Researcher: A methionine on a strand, in a site rich in alanines and leucines, marks this face of the toxin CcdB from Nevskiaceae.

The target sequence is MQFTVYRNLRRSQQDVPYLLDVQSDLLDIGTRMVVPLVAAARFPDHLRRLNPSFTVEDQCVIASTADLAAVISSDLSEPVTSLSAAQHDIRAALEFLLTGIDL

The starting design, an 88-residue minibinder, is SIEELARRVRRRLQRRAREAARTKGYDIVISPLDPDHPNPFVLDIYRDGDYSASMFIYMGEFLGPDVTDDDVDDLFDSKLDMFEALFV

Modelled complex:
């Protein structure tokens, strides 16, 4: 489901604790577009418009929007929460990525 | 021109993809997302013949028109590092 936050189950979870699903729910194609959510301490200098911040499980994370990736849907197995309430900031970051205006 | 820059960047990415196949065993197919537009480039990454993930390189991630091979290499390496963090 769009804007669902999934736990990163890989050993990198200290640096990249979550993946944010940004794909429309109308597209069922076997893959999902995700944005890595990076631990704020590991992402010390970022553009606020491109890399919005959120709180997930009381941890501050930064959306590493330029690292947008397509992943196999079955790799997204542990939902944690939804960021649908913050979708405006997420959509704005994606729009900035596509236009390149924050350089 | 933007088309000339995109062709140079694509050629460099393809060279880096061949190197990754030799040194890390990742088969990476570089293509434009839209064949009529040189932005973004899609990195389709396969491991042992199986699709693993796709990463993207947007021309806007470069900080100006004077893009060097080192700039392309640095960005490619950054994308590959994130891929490894998430999927390896």
């Amino acid at each position: 489901m769009q804007f669902t936050v999934y736990r990163n189950l890989r050993r990198s979870q200290q640096d990249v604790p979550y993946l944010l699903d940004v794909q429309s729910d109308l597209l069922d194609i076997g893959t999902r577009m995700v944005v890595p959510l990076v631990a704020a301490a590991r992402f010390p200098d970022h553009l606020r418009r491109l890399n919005p911040s959120f709180t997930v499980e009381d941890q501050c994370v930064i959306a590493s929007t330029a690292d947008l990736a397509a992943v196999i849907s079955s790799d997204l197995s542990e939902p944690v929460t939804s960021l649908s309430a913050a979708q405006h900031d997420i959509r704005a970051a994606l729009e900035f990525l596509l236009t390149g205006i924050d350089l | 021109s933007i088309e000339e820059l995109a062709r140079r960047v694509r050629r460099r990415l393809q060279r880096r993809a061949r190197e990754a196949a030799r040194t890390k065993g990742y088969d990476i197919v570089i293509s434009p997302l839209d064949p009529d537009h040189p932005n973004p480039f899609v990195l389709d990454i396969y491991r042992d013949g199986d699709y693993s993930a796709s990463m993207f390189i947007y021309m806007g991630e470069f900080l100006g028109p004077d893009v060097t091979d080192d700039d392309v290499d640095d960005l490619f390496d950054s994308k590959l590092d994130m891929f490894e963090a998430l999927f390896v």

Modeller: The binder's third strand pairs with the target's backbone at Ala70, while its second helix lies near the target's Val16 and Pro36. Every structure and outcome here is computed, and none has experimental confirmation. The parent is always the best design so far.

Researcher: The binder's Leu86, in that helix, touches the target's Val16, Leu19 and Pro36, with a backbone hydrogen bond to Arg10. True or false: with L86E, predicted binding falls below the parent's.

Modeller: True, by a wide margin. No reliable bound arrangement emerges, probably because burying a charge against that nonpolar patch is costly.

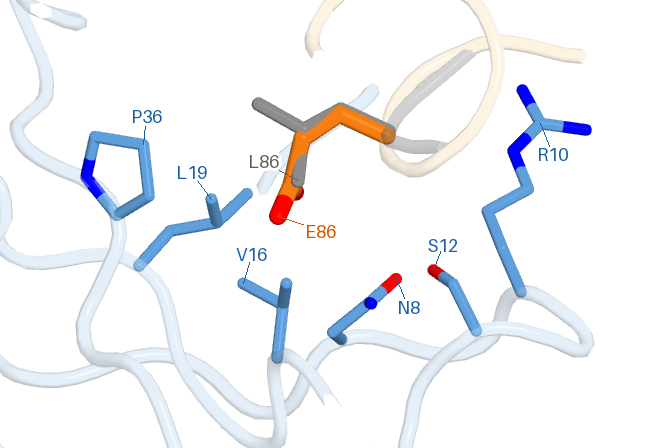
L86E overlaid on the parent's pose near target Val16, Leu19 and Pro36, with the old side chain gray, the new one orange and target residues blue. Only one of the repeated predictions is pictured each time, with dashes for its possible hydrogen bonds; the discussion ignores those that don't recur across predictions.

Researcher: The binder's Phe56, on the pairing strand, rests against the target's Met33, Leu68 and Ala69. How would binding shift with F56I?

Modeller: It is predicted to weaken sharply, and the binder's placement becomes uncertain. A shorter, branched side chain probably cannot fill the ring's space.

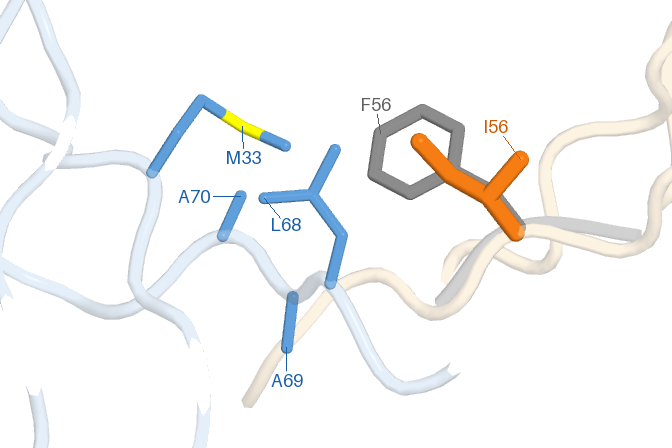
F56I beside target Met33, Leu68 and Ala69.

Researcher: On that strand, Ser52 only grazes the target's Ile72. After S52I, how well does the binder bind?

Modeller: About as well as before, the predictions say. Isoleucine also just brushes Ile72, so its extra bulk seems to go unused.

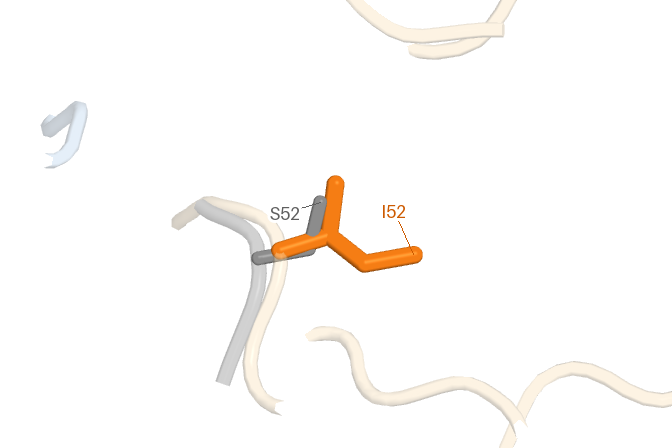
S52I, with no target residue close enough to draw.

Researcher: Phe62, in a binder loop, has no consistent target contact. Is F62V favourable?

Modeller: It is predicted to be neutral. Valine finds no steady partner either.

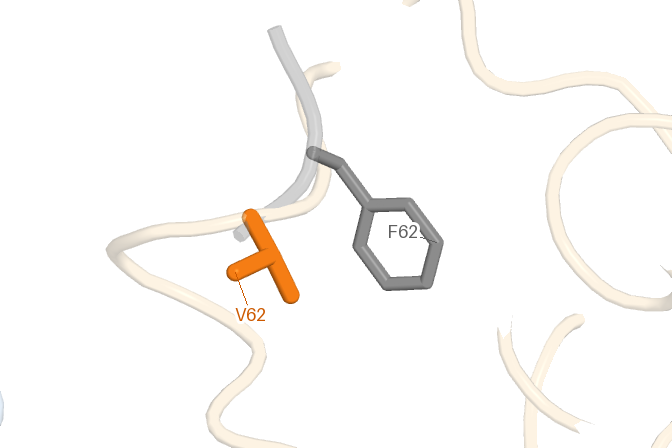
F62V, with no target residue near enough to show.

Researcher: Ala85, in the binder's second helix, makes a backbone hydrogen bond to the target's Ser12. True or false: A85R lowers predicted binding.

Modeller: False, it improves, and this design becomes the parent. Arginine keeps the bond and also leans on Ser12, while the binder's Phe56 gains contact with the target's Ala70. A long polar side chain plausibly suits this polar loop.

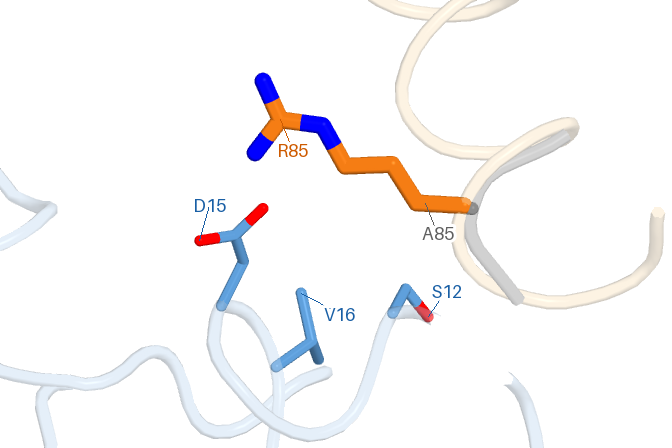
A85R beside target Ser12, Asp15 and Val16.

Researcher: The binder's Ala53, on the pairing strand, lightly touches the target's Ala70. What would A53D do to binding?

Modeller: It would likely weaken greatly, with no dependable pose predicted. Aspartate favours strands poorly, and its charge may be hard to accommodate beside the paired backbones.

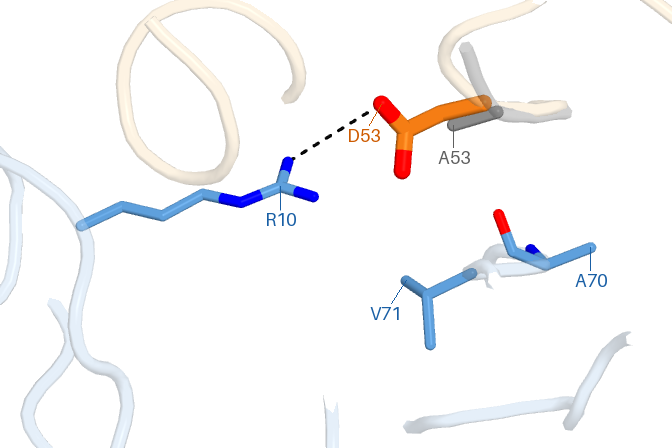
A53D near target Arg10, Ala70 and Val71.

Researcher: The binder's Phe56 now touches the target's Met33, Leu68, Ala69 and Ala70. How well does it bind after F56V?

Modeller: Far less well, by prediction. Valine makes a backbone hydrogen bond with Leu68 but loses the ring's packing, and a new salt bridge from the binder's Lys79 to the target's Asp67 does not compensate. As with isoleucine, a smaller branched residue seems inadequate.

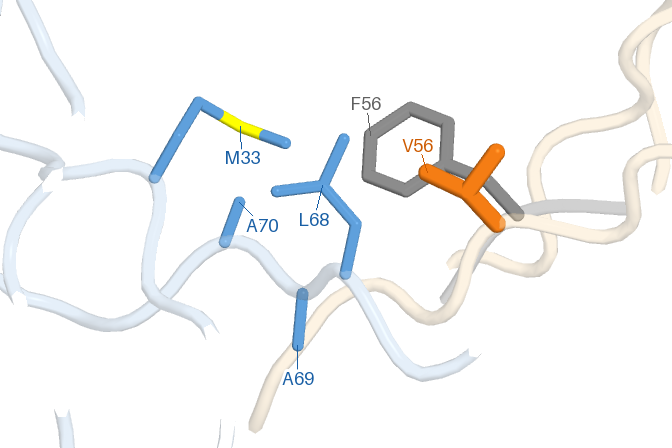
F56V beside target Met33, Leu68, Ala69 and Ala70.

Researcher: The binder's Leu86 still meets the target's Arg10, Val16, Leu19 and Pro36. Is L86I a favourable substitution?

Modeller: It is modelled as neutral, so leucine stays. Isoleucine keeps Leu19 and Pro36 but gives up Val16 and the Arg10 bond. The binder's Arg85 gains a backbone hydrogen bond to the target's Asn8, while its Phe56 loses the target's Ala70. Set against glutamate, this suggests that nonpolar character matters more here than exact shape.

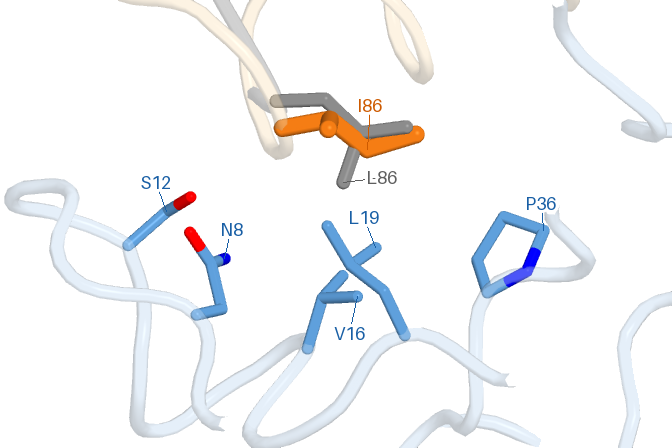
L86I near target Val16, Leu19 and Pro36.

Researcher: The binder's Ser54 pairs backbone to backbone with the target's Ala70. True or false: S54R is expected to bind less well than the parent.

Modeller: True, much less well. The pairing survives and arginine presses on Ala70, but the binder's Tyr51 loses its hydrogen bond to the target's Ala70 and its contact with Ile72. The binder's Phe56 also leaves the target's Ala69. The bulky side chain may shift the strand.

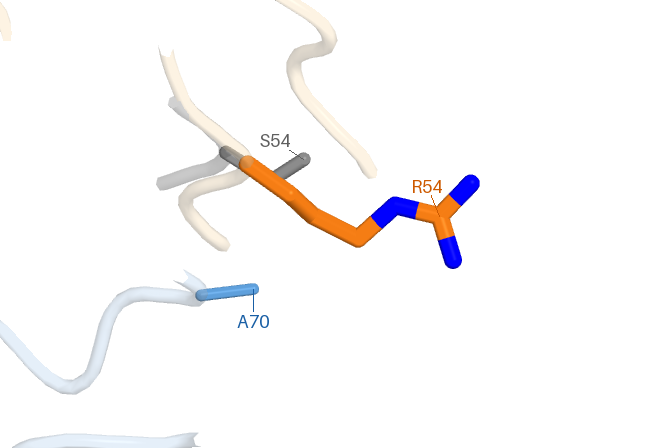
S54R beside target Ala70.

Researcher: Next along the binder, Met55 lies against the target's Asp67. How would M55R shift binding?

Modeller: A steep drop is predicted, with no trustworthy pose. Although arginine might seem a natural partner for aspartate, the position may be too enclosed for a charged group.

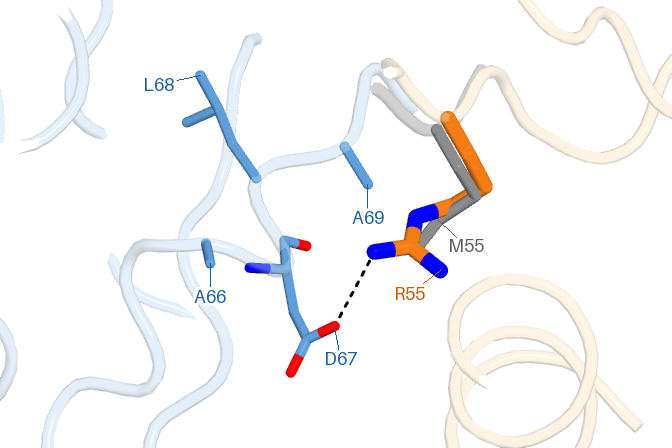
M55R near target Ala66, Asp67, Leu68 and Ala69.

Researcher: Tyr58, in a binder loop, sits on the target's helical Leu97 and Leu98. After Y58F, how well does it bind?

Modeller: Probably better, and this becomes the parent. Phenylalanine touches the same leucines, so the contacts alone don't explain the gain. Removing a hydroxyl from nonpolar surroundings may help.

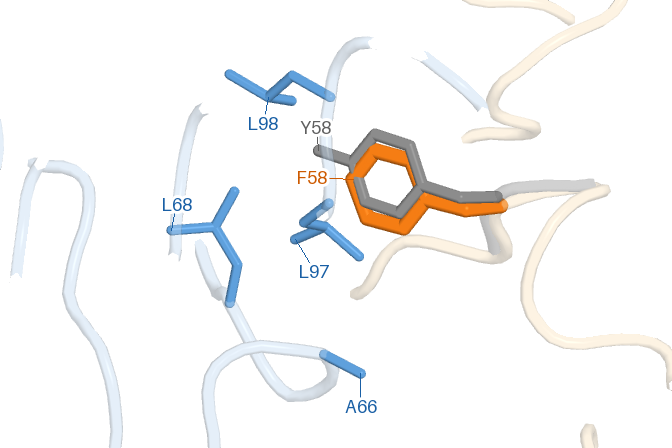
Y58F beside target Leu97 and Leu98.

Researcher: The binder's Arg85 touches the target's Ser12 and bonds to it through the backbone. Is R85F favourable?

Modeller: No, it is predicted to be unfavourable. The Ser12 contacts persist, and the binder's Phe87 reaches the target's Ala69. However, the binder's Met55 loses Ala69, and its Met82 loses the target's Val16 and Pro36. A rigid ring may seat the helix less well than flexible arginine does.

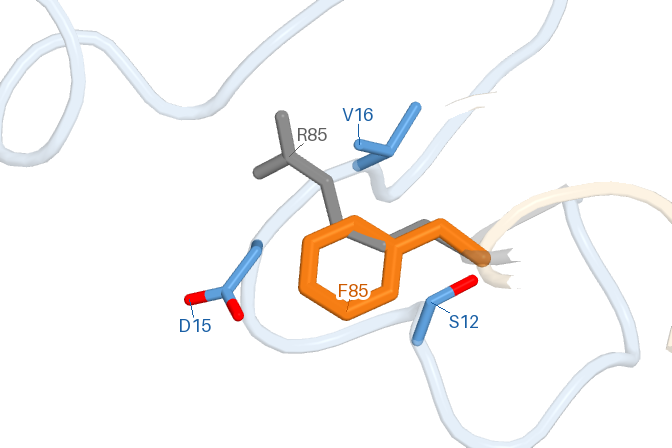
R85F beside target Ser12, Asp15 and Val16.

Researcher: Leu63, in a binder loop, has no lasting target contact. True or false: L63G weakens predicted binding.

Modeller: False, it stays about level. Glycine makes no steady contact either, and the parent is unchanged.

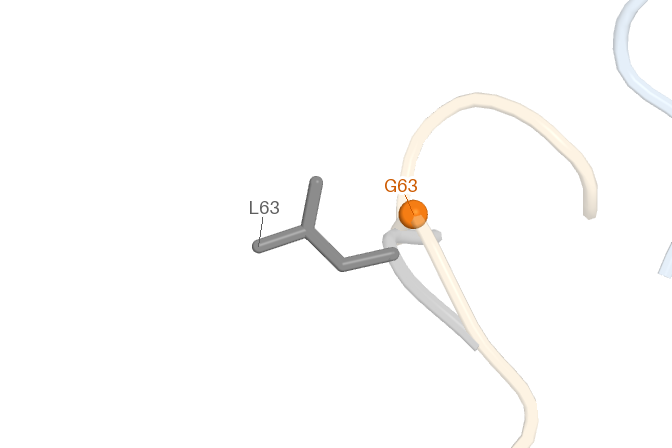
L63G, with no target residue within drawing range.

Researcher: In the same loop, the binder's Glu61 rests on the target's Ala66. How would binding respond to E61R?

Modeller: It would likely weaken. Arginine leaves Ala66 for the target's Phe96, the binder's Phe62 meets the target's Leu50, and the Lys79 salt bridge to the target's Asp67 appears. These additions apparently fail to make up for the original fit.

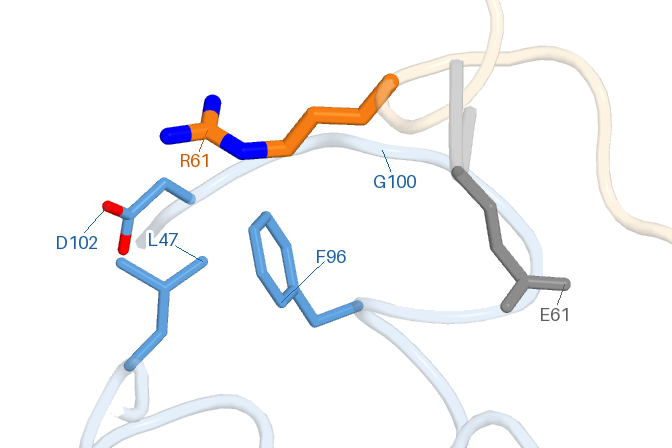
E61R near target Leu47, Phe96 and Asp102, with the parent overlaid on the new pose.

Researcher: And after E61D, which shortens that side chain on the target's Ala66 but keeps its charge?

Modeller: Probably less well bound than the parent. Aspartate has no steady contact, although the binder's Lys79 bridges to the target's Asp67 and its Leu86 gains a backbone hydrogen bond to the target's Arg10. Both replacements lose Ala66, suggesting that glutamate's fit matters beyond its charge.

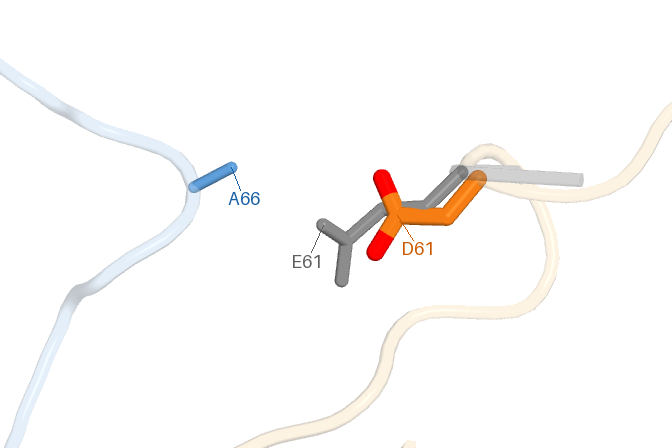
E61D near target Ala66.

Researcher: The binder's Phe58 covers the target's Leu97 and Leu98. Is F58L favourable?

Modeller: No, predicted binding declines. Leucine reaches only Leu97, and the binder's Glu61 slips off the target's Ala66. The ring's breadth seems necessary to span the leucines.

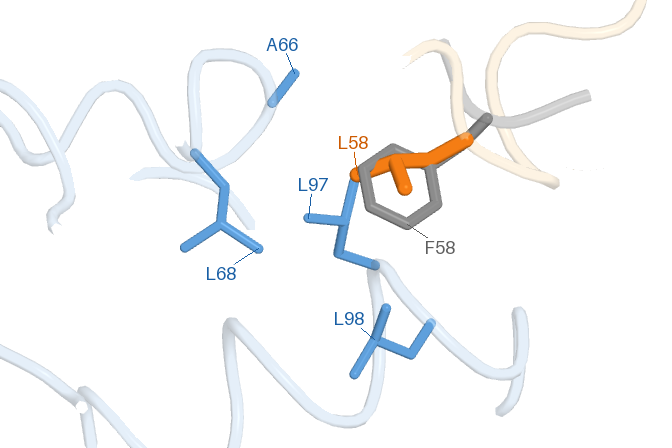
F58L beside target Ala66, Leu97 and Leu98.

Researcher: Phe87, near the end of the binder's second helix, touches the target's Val71. True or false: F87V reduces predicted binding.

Modeller: False, it improves, and the substitution is kept. Valine gives up Val71 but makes a backbone hydrogen bond to the target's Arg10. The binder's Arg85 gains one to the target's Asn8, while its Leu86 loses the target's Val16. A smaller side chain may let the helix end settle against that loop.

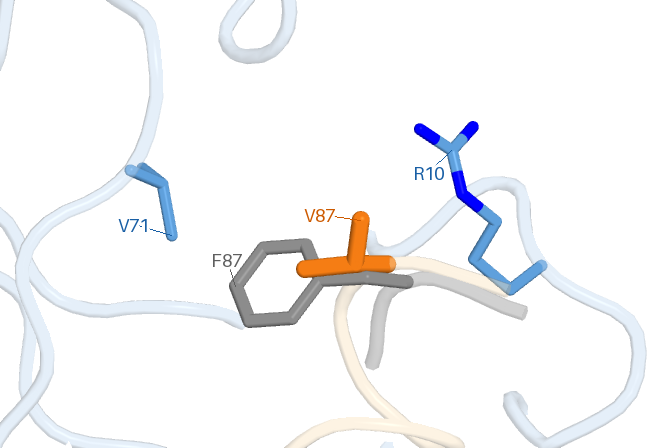
F87V near target Arg10 and Val71.

Researcher: Which design is best overall?

Modeller: The one carrying Y58F+A85R+F87V, which is predicted to bind far better than the start, with a confidently modelled interface.

Its sequence is SIEELARRVRRRLQRRAREAARTKGYDIVISPLDPDHPNPFVLDIYRDGDYSASMFIFMGEFLGPDVTDDDVDDLFDSKLDMFERLVV

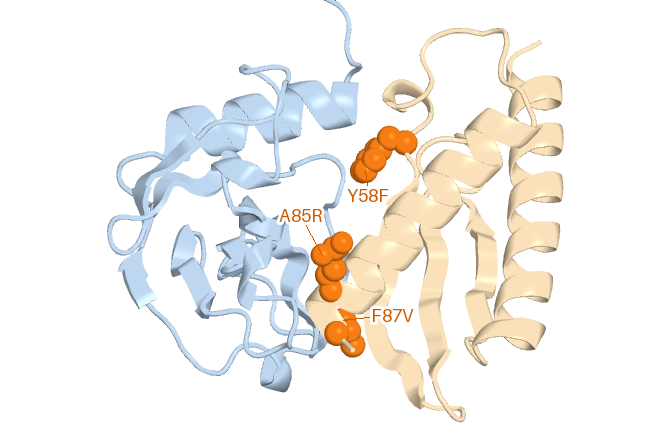
The final complex, with the target pale blue, the binder pale orange and the side chains changed by Y58F+A85R+F87V as orange spheres.

Researcher: What does this target want from a binder?

Modeller: The predictions favour a strand paired with the target's Ala70, with small residues at binder positions 53 and 54 and methionine at 55. They favour phenylalanine at 56 against the target's Met33, Leu68 and Ala69, and at 58 across its Leu97 and Leu98. The binder's Glu61 is preferred against the target's Ala66. Its Tyr51, Lys79 and Met82 also contact the target, but no substitution tests them.

On the binder's helix, the predictions favour leucine or isoleucine at 86 against the target's Leu19 and Pro36, and valine over phenylalanine at 87. Arginine suits 85, where in the final model it meets the target's Asn8, Ser12 and Val16 and forms a salt bridge with Asp15. Binder positions 52, 62 and 63 appear tolerant. The things to avoid are charged residues at 53 to 55 or at 86, smaller aliphatic replacements for the rings at 56 and 58, and phenylalanine at 85.